The target is a DUF4186 domain-containing protein from Actinomycetes, and the sequence used here may be just one domain of it. Its binding site is a helical surface that mixes aromatic, aliphatic, polar and charged side chains.

Target sequence: MAGENGRRAPDALDRRLDALARQPFRARFHLRGPERATAALKGPATLRWHAYDLVTARLAAAEPRNDGKQTPYRGHPVFVAQHATATCCRGCLERWHHIPKGRELTRAELVYVVDVICRWIERETAGGAGGGPARHG

Starting minibinder, 64 residues long: QENFSNEAVDFMYFFYYETGAKFDEEANEKLFYKLLKAYVKYKGLGKSDEEIKELLKIVVKKAQ

Modelled complex:
């Protein structure tokens, strides 16, 4: 149906993202400007690969450097997504996603974190018809 | 841009990770897409994941 953008029906991950977005700090993050352009240019497969690479390098270790608290606020769509979804550091992963710190992320946990990041980016870019203004549709 | 499934991307990332390769955004992006296309082809031919891993190793060597 053209009026619905052809999007899939919301699932459990969408509901989790909605819940995270109810927090004022998380609700402030959006893909705009250069990060939005990068997301459009790279496409979903490349962004998913980038998310894997960045999360593996910066967060996956049992004790990552600075607990991953050095995730930039800008510069890459994945970084913006990480702040919007509370996947920006091991403390956030533990508090908001119940992924214990102090051990390496399991493969399943890594896939989950990447799923969260990529779904948020997808929603931000897919909402072009109604995603900019504060309208609900 | 082709619409590759999350399954395909996940398979390729963990395959690439197992080889010890590191992300080099530009060079690895081209190889990444080449491997994804090969994966889809081999899955369409009914190859098992184990068979595909061996075939993809050949693709990686030829790309170097």
């Amino acid at each position: 149906m053209a009026g619905e953008n052809g999007r899939r029906a919301p699932d459990a991950l969408d509901r989790r993202l909605d819940a995270l977005a109810r927090q004022p700090f998380r609700a402030r993050f959006h893909l705009r400007g250069p990060e939005r352009a990068t997301a459009a240019l790279k496409g979903p497969a490349t962004l998913r690969w980038h998310a894997y690479d960045l999360v593996t390098a910066r967060l996956a270790a049992a004790e990552p450097r600075n607990d991953g608290k050095q995730t930039p606020y800008r510069g890459h769509p994945v970084f913006v997504a990480q702040h919007a979804t509370a996947t920006c550091c091991r403390g956030c992963l533990e508090r908001w996603h119940h992924i214990p710190k102090g051990r390496e992320l399991t493969r399943a946990e890594l896939v989950y974190v990447v799923d969260v990041i990529c779904r948020w980016i997808e929603r931000e870019t897919a909402g072009g018809a109604g995603g900019g203004p504060a309208r609900h549709g | 841009q082709e619409n590759f499934s999350n399954e395909a991307v996940d398979f390729m990332y963990f395959f690439y990770y197992e080889t010890g390769a590191k992300f080099d955004e530009e060079a690895n992006e081209k190889l990444f897409y080449k491997l994804l296309k090969a994966y889809v082809k081999y899955k369409g031919l009914g190859k098992s994941d184990e068979e595909i891993k061996e075939l993809l190793k050949i693709v990686v060597k030829k790309a170097q």

The binder's first helix lies along target residues A45, R48, W49, Y52 and T56 and reaches R107, L110 and V111. Its second helix meets the target around K42, T46 and W49. Each round makes swaps in the binder and compares the result with the reference, the best design so far. All structures and changes in binding are predicted, not measured.

Problem: In round 1, what do F14→E and Y16→I do to the starting design?

Solution: Predicted affinity is about the same, and the reference stays. Binder F14 rests against target Y52, R107, L110 and V111, whereas glutamate keeps only R107, forming a salt bridge. I16 loses the tyrosine's contact with target W49. The new charge pair may offset the lost packing.

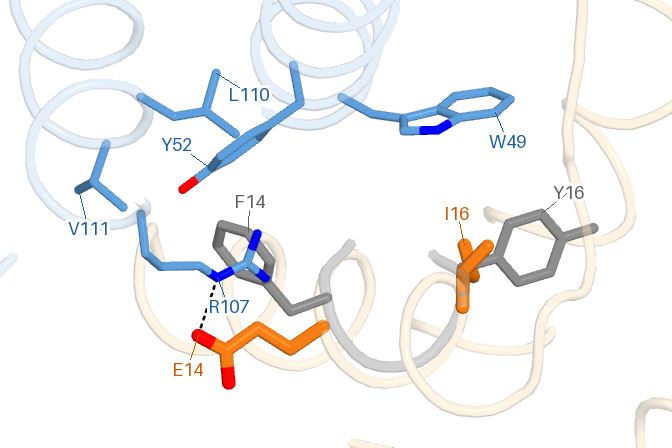
F14→E and Y16→I near target W49, Y52, R107, L110 and V111, with old side chains gray, new ones orange and target residues blue. Each close-up shows one of several predicted models, with close polar atoms joined by dashes; some don't hold up in repeat predictions, and the text doesn't count them.

Problem: How does round 2 fare with N6→E and F23→A?

Solution: This variant is expected to be a weaker binder and is set aside. E6 adds a salt bridge to target R48 but sits near the like-charged D115. In the binder's loop, alanine cannot reach target W49, H50 and D53 as F23 does. Either repulsion or lost packing could be responsible.

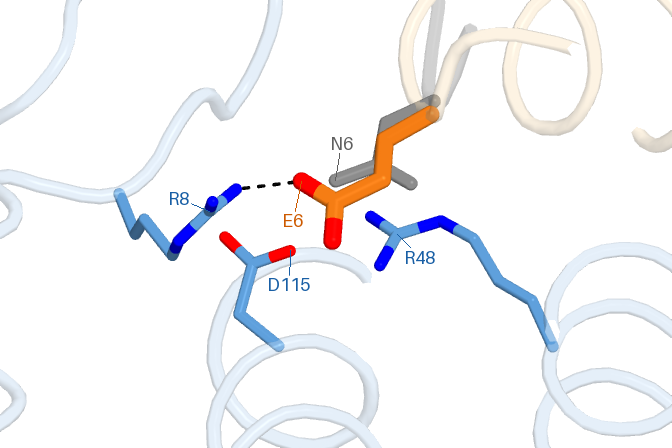
N6→E with target R8, R48 and D115.

Problem: What comes of Y13→W and E25→D in round 3?

Solution: The modelled interface improves, and both swaps enter the reference. On the first helix, W13 gives up tyrosine's hydrogen bond to target T56 but spreads across D53 and T56 as well as W49 and Y52. The broader ring is the likelier cause, since binder position 25 has no lasting target contact before or after.

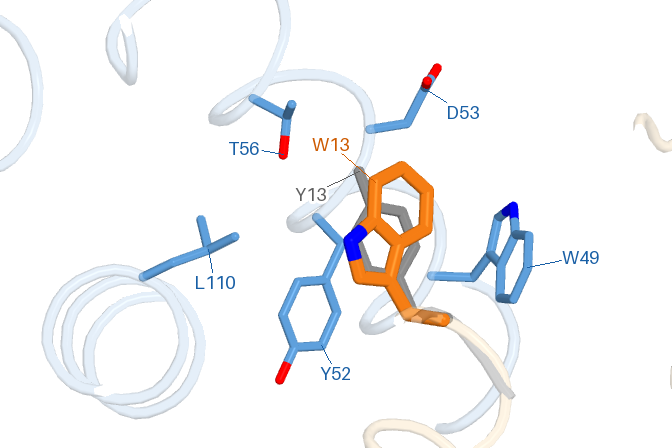
Y13→W among target W49, Y52, D53, T56 and L110.

Problem: Round 4 pairs V9→Y with W13→S. What happens?

Solution: By the model, the variant is far less likely to bind, and it is dropped. It cannot be placed reliably on the target, so its contacts are unknown. Serine removes the broad ring at position 13, while tyrosine may be too bulky where V9 fits against target A45 and R48.

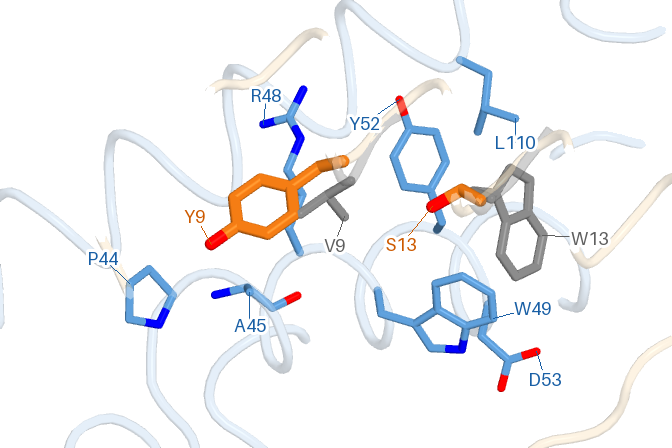
W13→S and V9→Y, laid onto the reference's pose, near target A45, R48, W49, Y52 and D53.

Problem: What follows from F32→M and Y33→F, on the second helix, in round 5?

Solution: Predicted affinity is much higher, making this the new reference. Where F32 contacts target W49, flexible M32 reaches T46 too. F33 loses tyrosine's hydrogen bond to target T46 and its contact with A45, and only grazes T46. Elsewhere, binder V9 meets target W49, Y17 meets target T56, and N28 hydrogen-bonds to target W49. The pair may let both helices settle more snugly, though neither swap can be credited alone.

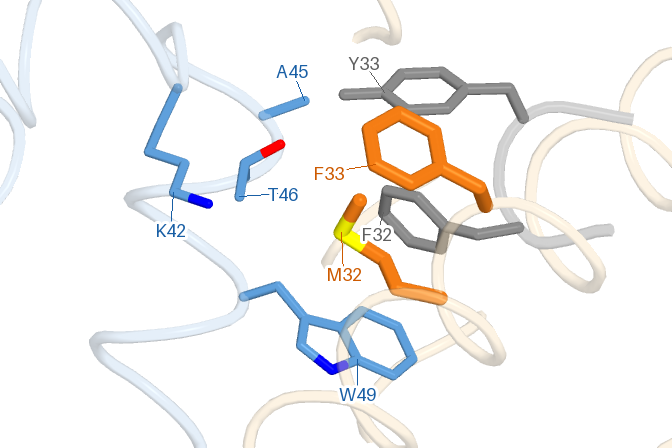
F32→M and Y33→F beside target K42, A45, T46 and W49.

Problem: How do Y16→R and N28→H affect the design in round 6?

Solution: They are expected to hurt badly, so neither is kept. R16 stays against target W49 and adds a salt bridge to D53, but H28 loses asparagine's hydrogen bonds to those same residues. Binder Y17 also leaves target T56, and E29 stops packing against target K42 and T46. The new salt bridge apparently cannot cover these losses.

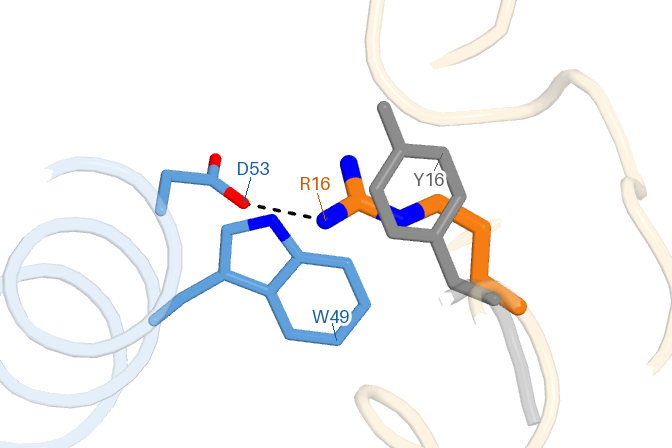
Y16→R with target W49 and D53.

Problem: Round 7 brings W13→Y and F14→Y. What is the result?

Solution: The modelled interface deteriorates sharply, and the reference stands. Y13 hydrogen-bonds to target T56 but loses W49, while Y14 keeps target Y52 and R107 but loses L110 and V111. Binder F23 gains target W49, yet N28 loses its hydrogen bond there. A smaller ring at 13 and a hydroxyl near a hydrophobic patch at 14 could both contribute.

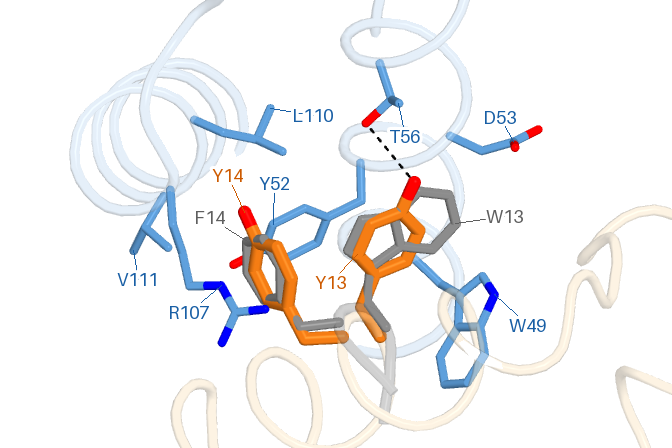
W13→Y and F14→Y among target W49, Y52, T56, R107, L110 and V111.

Problem: What do M12→V and M32→V do in round 8?

Solution: Predicted affinity is lower, and the pair is discarded. V12 sits against target W49, which M12 only brushes. V32 keeps W49 but loses target T46, as does binder E29, and N28's hydrogen bond to W49 disappears. Short, branched valine may lack the reach needed at 32.

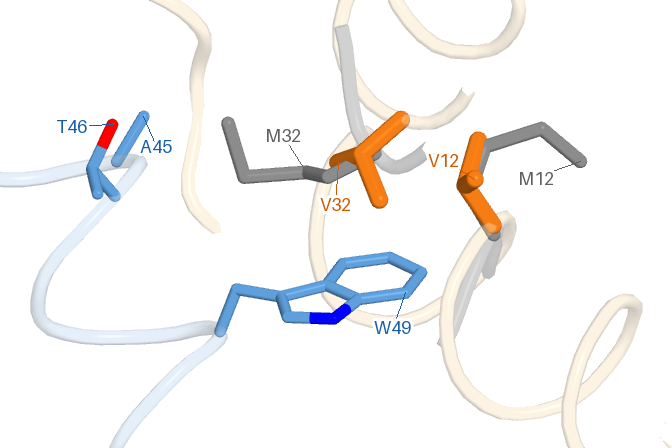
M32→V and M12→V near target A45, T46 and W49.

Problem: Where do Y17→K and M32→K take the design in round 9?

Solution: It is expected to be a much weaker binder, so the reference holds. K17 retains little of tyrosine's contact with target T56, and K32 keeps target W49 but not T46. Binder E29 loses its salt bridge to target K42, and N28 its hydrogen bond to W49. Lysine resembles methionine in length, but its charge may sit poorly here.

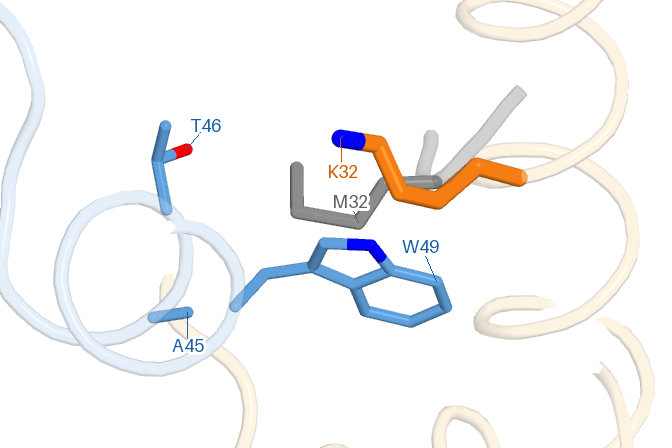
M32→K beside target A45, T46 and W49.

Problem: Round 10 combines M12→V with N28→K. How does it compare?

Solution: The swaps are expected to help, and both join the reference. V12 again closes up to target W49. K28 trades hydrogen bonds with target W49 and D53 for a salt bridge to D53, while binder E29 loses some packing. Since V12 also appears in round 8, the contrast suggests that its partner matters, with lysine plausibly suiting the acidic D53.

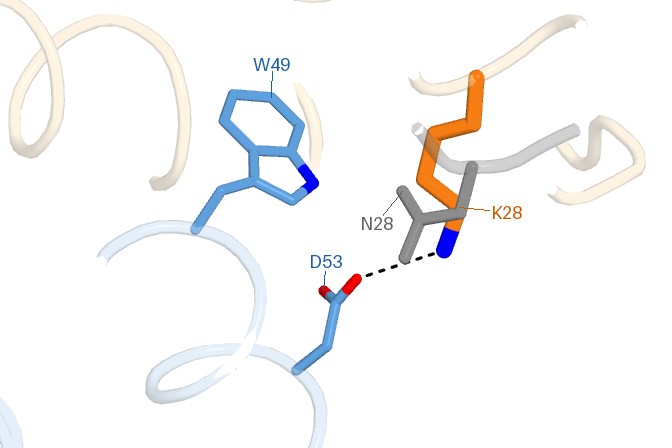
N28→K with target W49 and D53.

Problem: What is the effect of D10→N and W13→Y in round 11?

Solution: Predicted affinity is far lower, and neither swap stays. Neutral N10 keeps its contacts with target Y52, but the salt bridge to R48 becomes a hydrogen bond. Y13 hydrogen-bonds to target T56 and the Y52 backbone, yet lacks tryptophan's reach to L110 and hydrogen bond to D53. This round alone cannot separate the two effects.

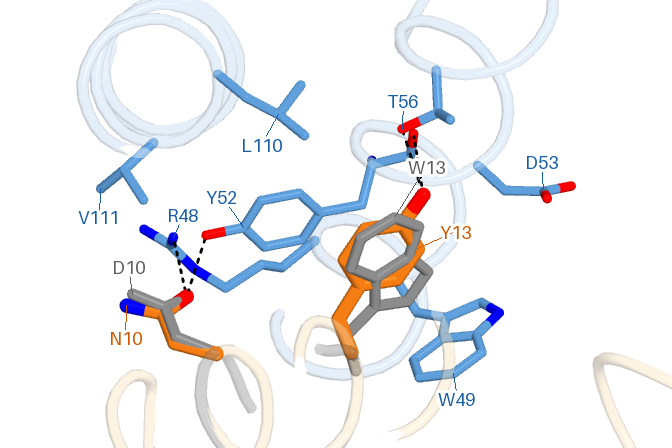
W13→Y and D10→N among target R48, W49, Y52, D53, T56 and L110.

Problem: How do N6→Q and F14→L perform in round 12?

Solution: The model makes this variant less likely to bind, and it is left behind. Q6 touches target R48 just as N6 does. L14 keeps target R107 but loses Y52, L110 and V111, suggesting that a smaller hydrophobic side chain cannot span this patch.

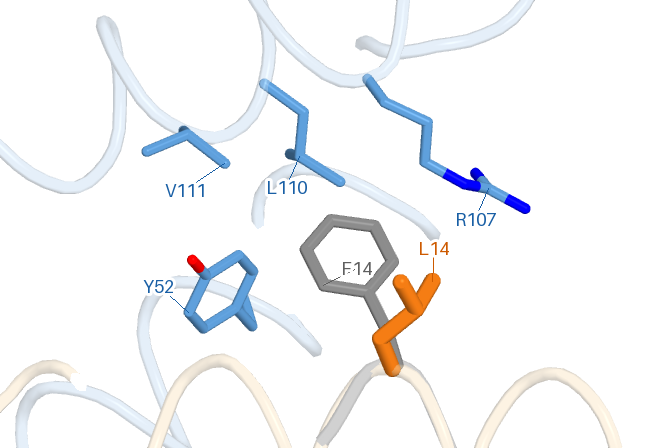
F14→L with target Y52, R107, L110 and V111.

Problem: Round 13 introduces Q1→F and V12→Y. What follows?

Solution: The modelled interface deteriorates greatly, so the reference is unchanged. Binder position 1 has no persistent target contact either way. Y12 takes over valine's contact with target W49, while binder Y16 loses its own. The larger ring may crowd its neighbor, but the contacts do not fully explain so large a drop.

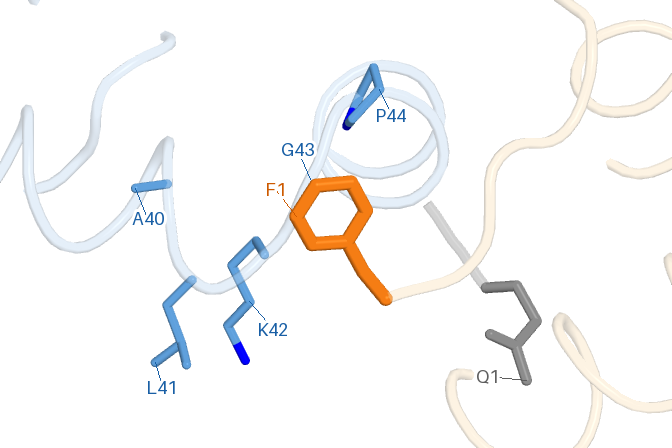
Q1→F, with the old binder laid onto the new pose, near target A40, L41, K42, G43 and P44.

Problem: What happens with F14→D and M32→I in round 14?

Solution: The pair is expected to hurt and is not carried forward. D14 forms a salt bridge with target R107 but gives up Y52, L110 and V111. I32, like valine and lysine there, keeps target W49 and misses T46. Glutamate makes a similar trade at 14 in round 1 with no net cost, so I32 or aspartate's shorter reach may matter.

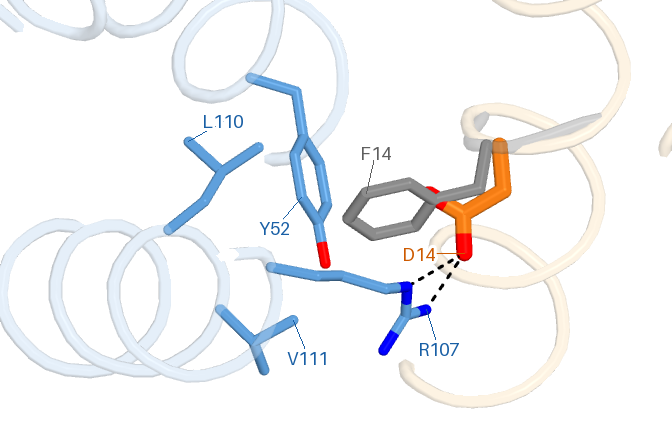
F14→D beside target Y52, R107, L110 and V111.

Problem: Round 15 puts D10→N together with Y17→K. How does it fare?

Solution: Predicted affinity hardly moves, and the reference remains. N10 again replaces the salt bridge to target R48 with a hydrogen bond, and K17 only skims target T56. Their tolerance here points toward W13→Y in round 11 and M32→K in round 9 as the costlier swaps, although the backgrounds differ.

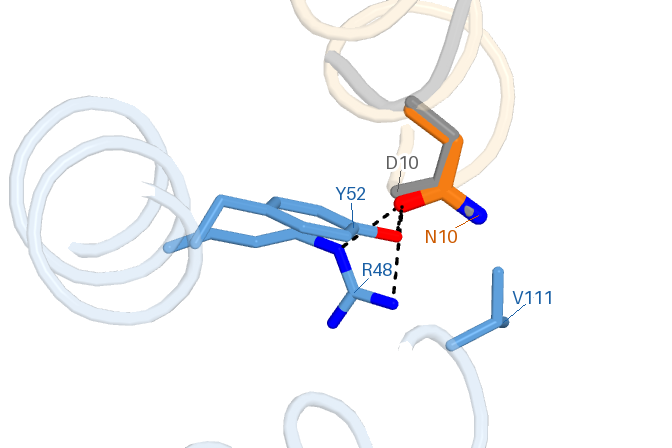
D10→N with target R48, Y52 and V111.

Problem: What do V9→M and F14→W bring in round 16?

Solution: By the model, the variant is about as likely to bind, so the reference is kept. M9 preserves contact with target A45 and R48 and adds a backbone hydrogen bond to W49. W14 covers target Y52, R107 and L110 but not V111. Binder E29 and F33 gain contacts while F4, W13 and Y16 lose some, and the changes seem to cancel.

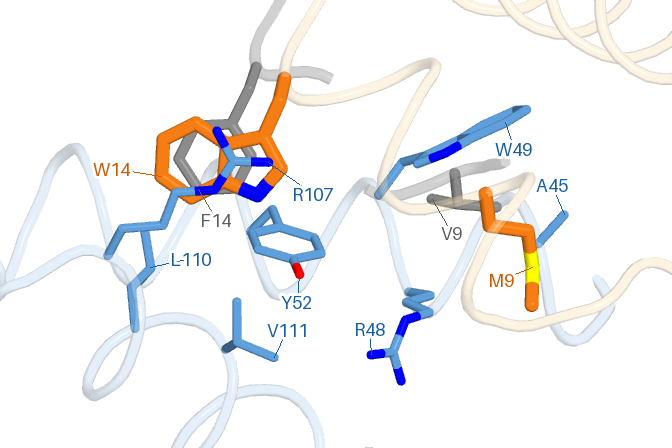
F14→W and V9→M among target A45, R48, W49, Y52, R107, L110 and V111.

The best design overall comes from round 10 and is expected to be a much stronger binder than the start. It carries M12→V, Y13→W, E25→D, N28→K, F32→M and Y33→F.

Final sequence: QENFSNEAVDFVWFFYYETGAKFDDEAKEKLMFKLLKAYVKYKGLGKSDEEIKELLKIVVKKAQ

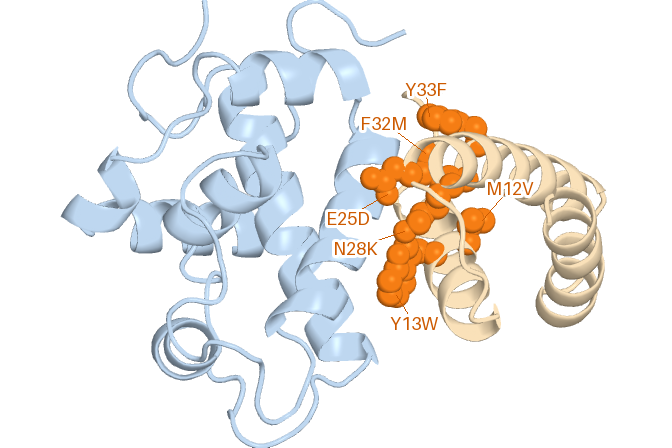
The final complex, with the target pale blue, the binder pale orange and side chains that differ from the start as orange spheres.

The predictions favor a binder that covers the target's aromatic W49 and Y52. Tryptophan is preferred at binder position 13, where it also reaches target D53, T56 and L110. Position 32 favors flexible, uncharged methionine, spanning target T46 and W49, while binder V12 and Y16 add packing around W49. At 14, phenylalanine covers the patch by target L110 and V111, though variants with tryptophan or glutamate hold level.

Around this center, the favored design pairs binder K28 with target D53, binder E29 with target K42, and binder D10 with target R48, although that last charge appears dispensable. The predictions argue against smaller residues at 13, branched or charged ones at 32, tyrosine at 12, and leucine, aspartate or tyrosine at 14, with the caution that each is tested alongside another swap. They also discourage giving up packing for a salt bridge unless the broad contacts at the center of the site stay intact.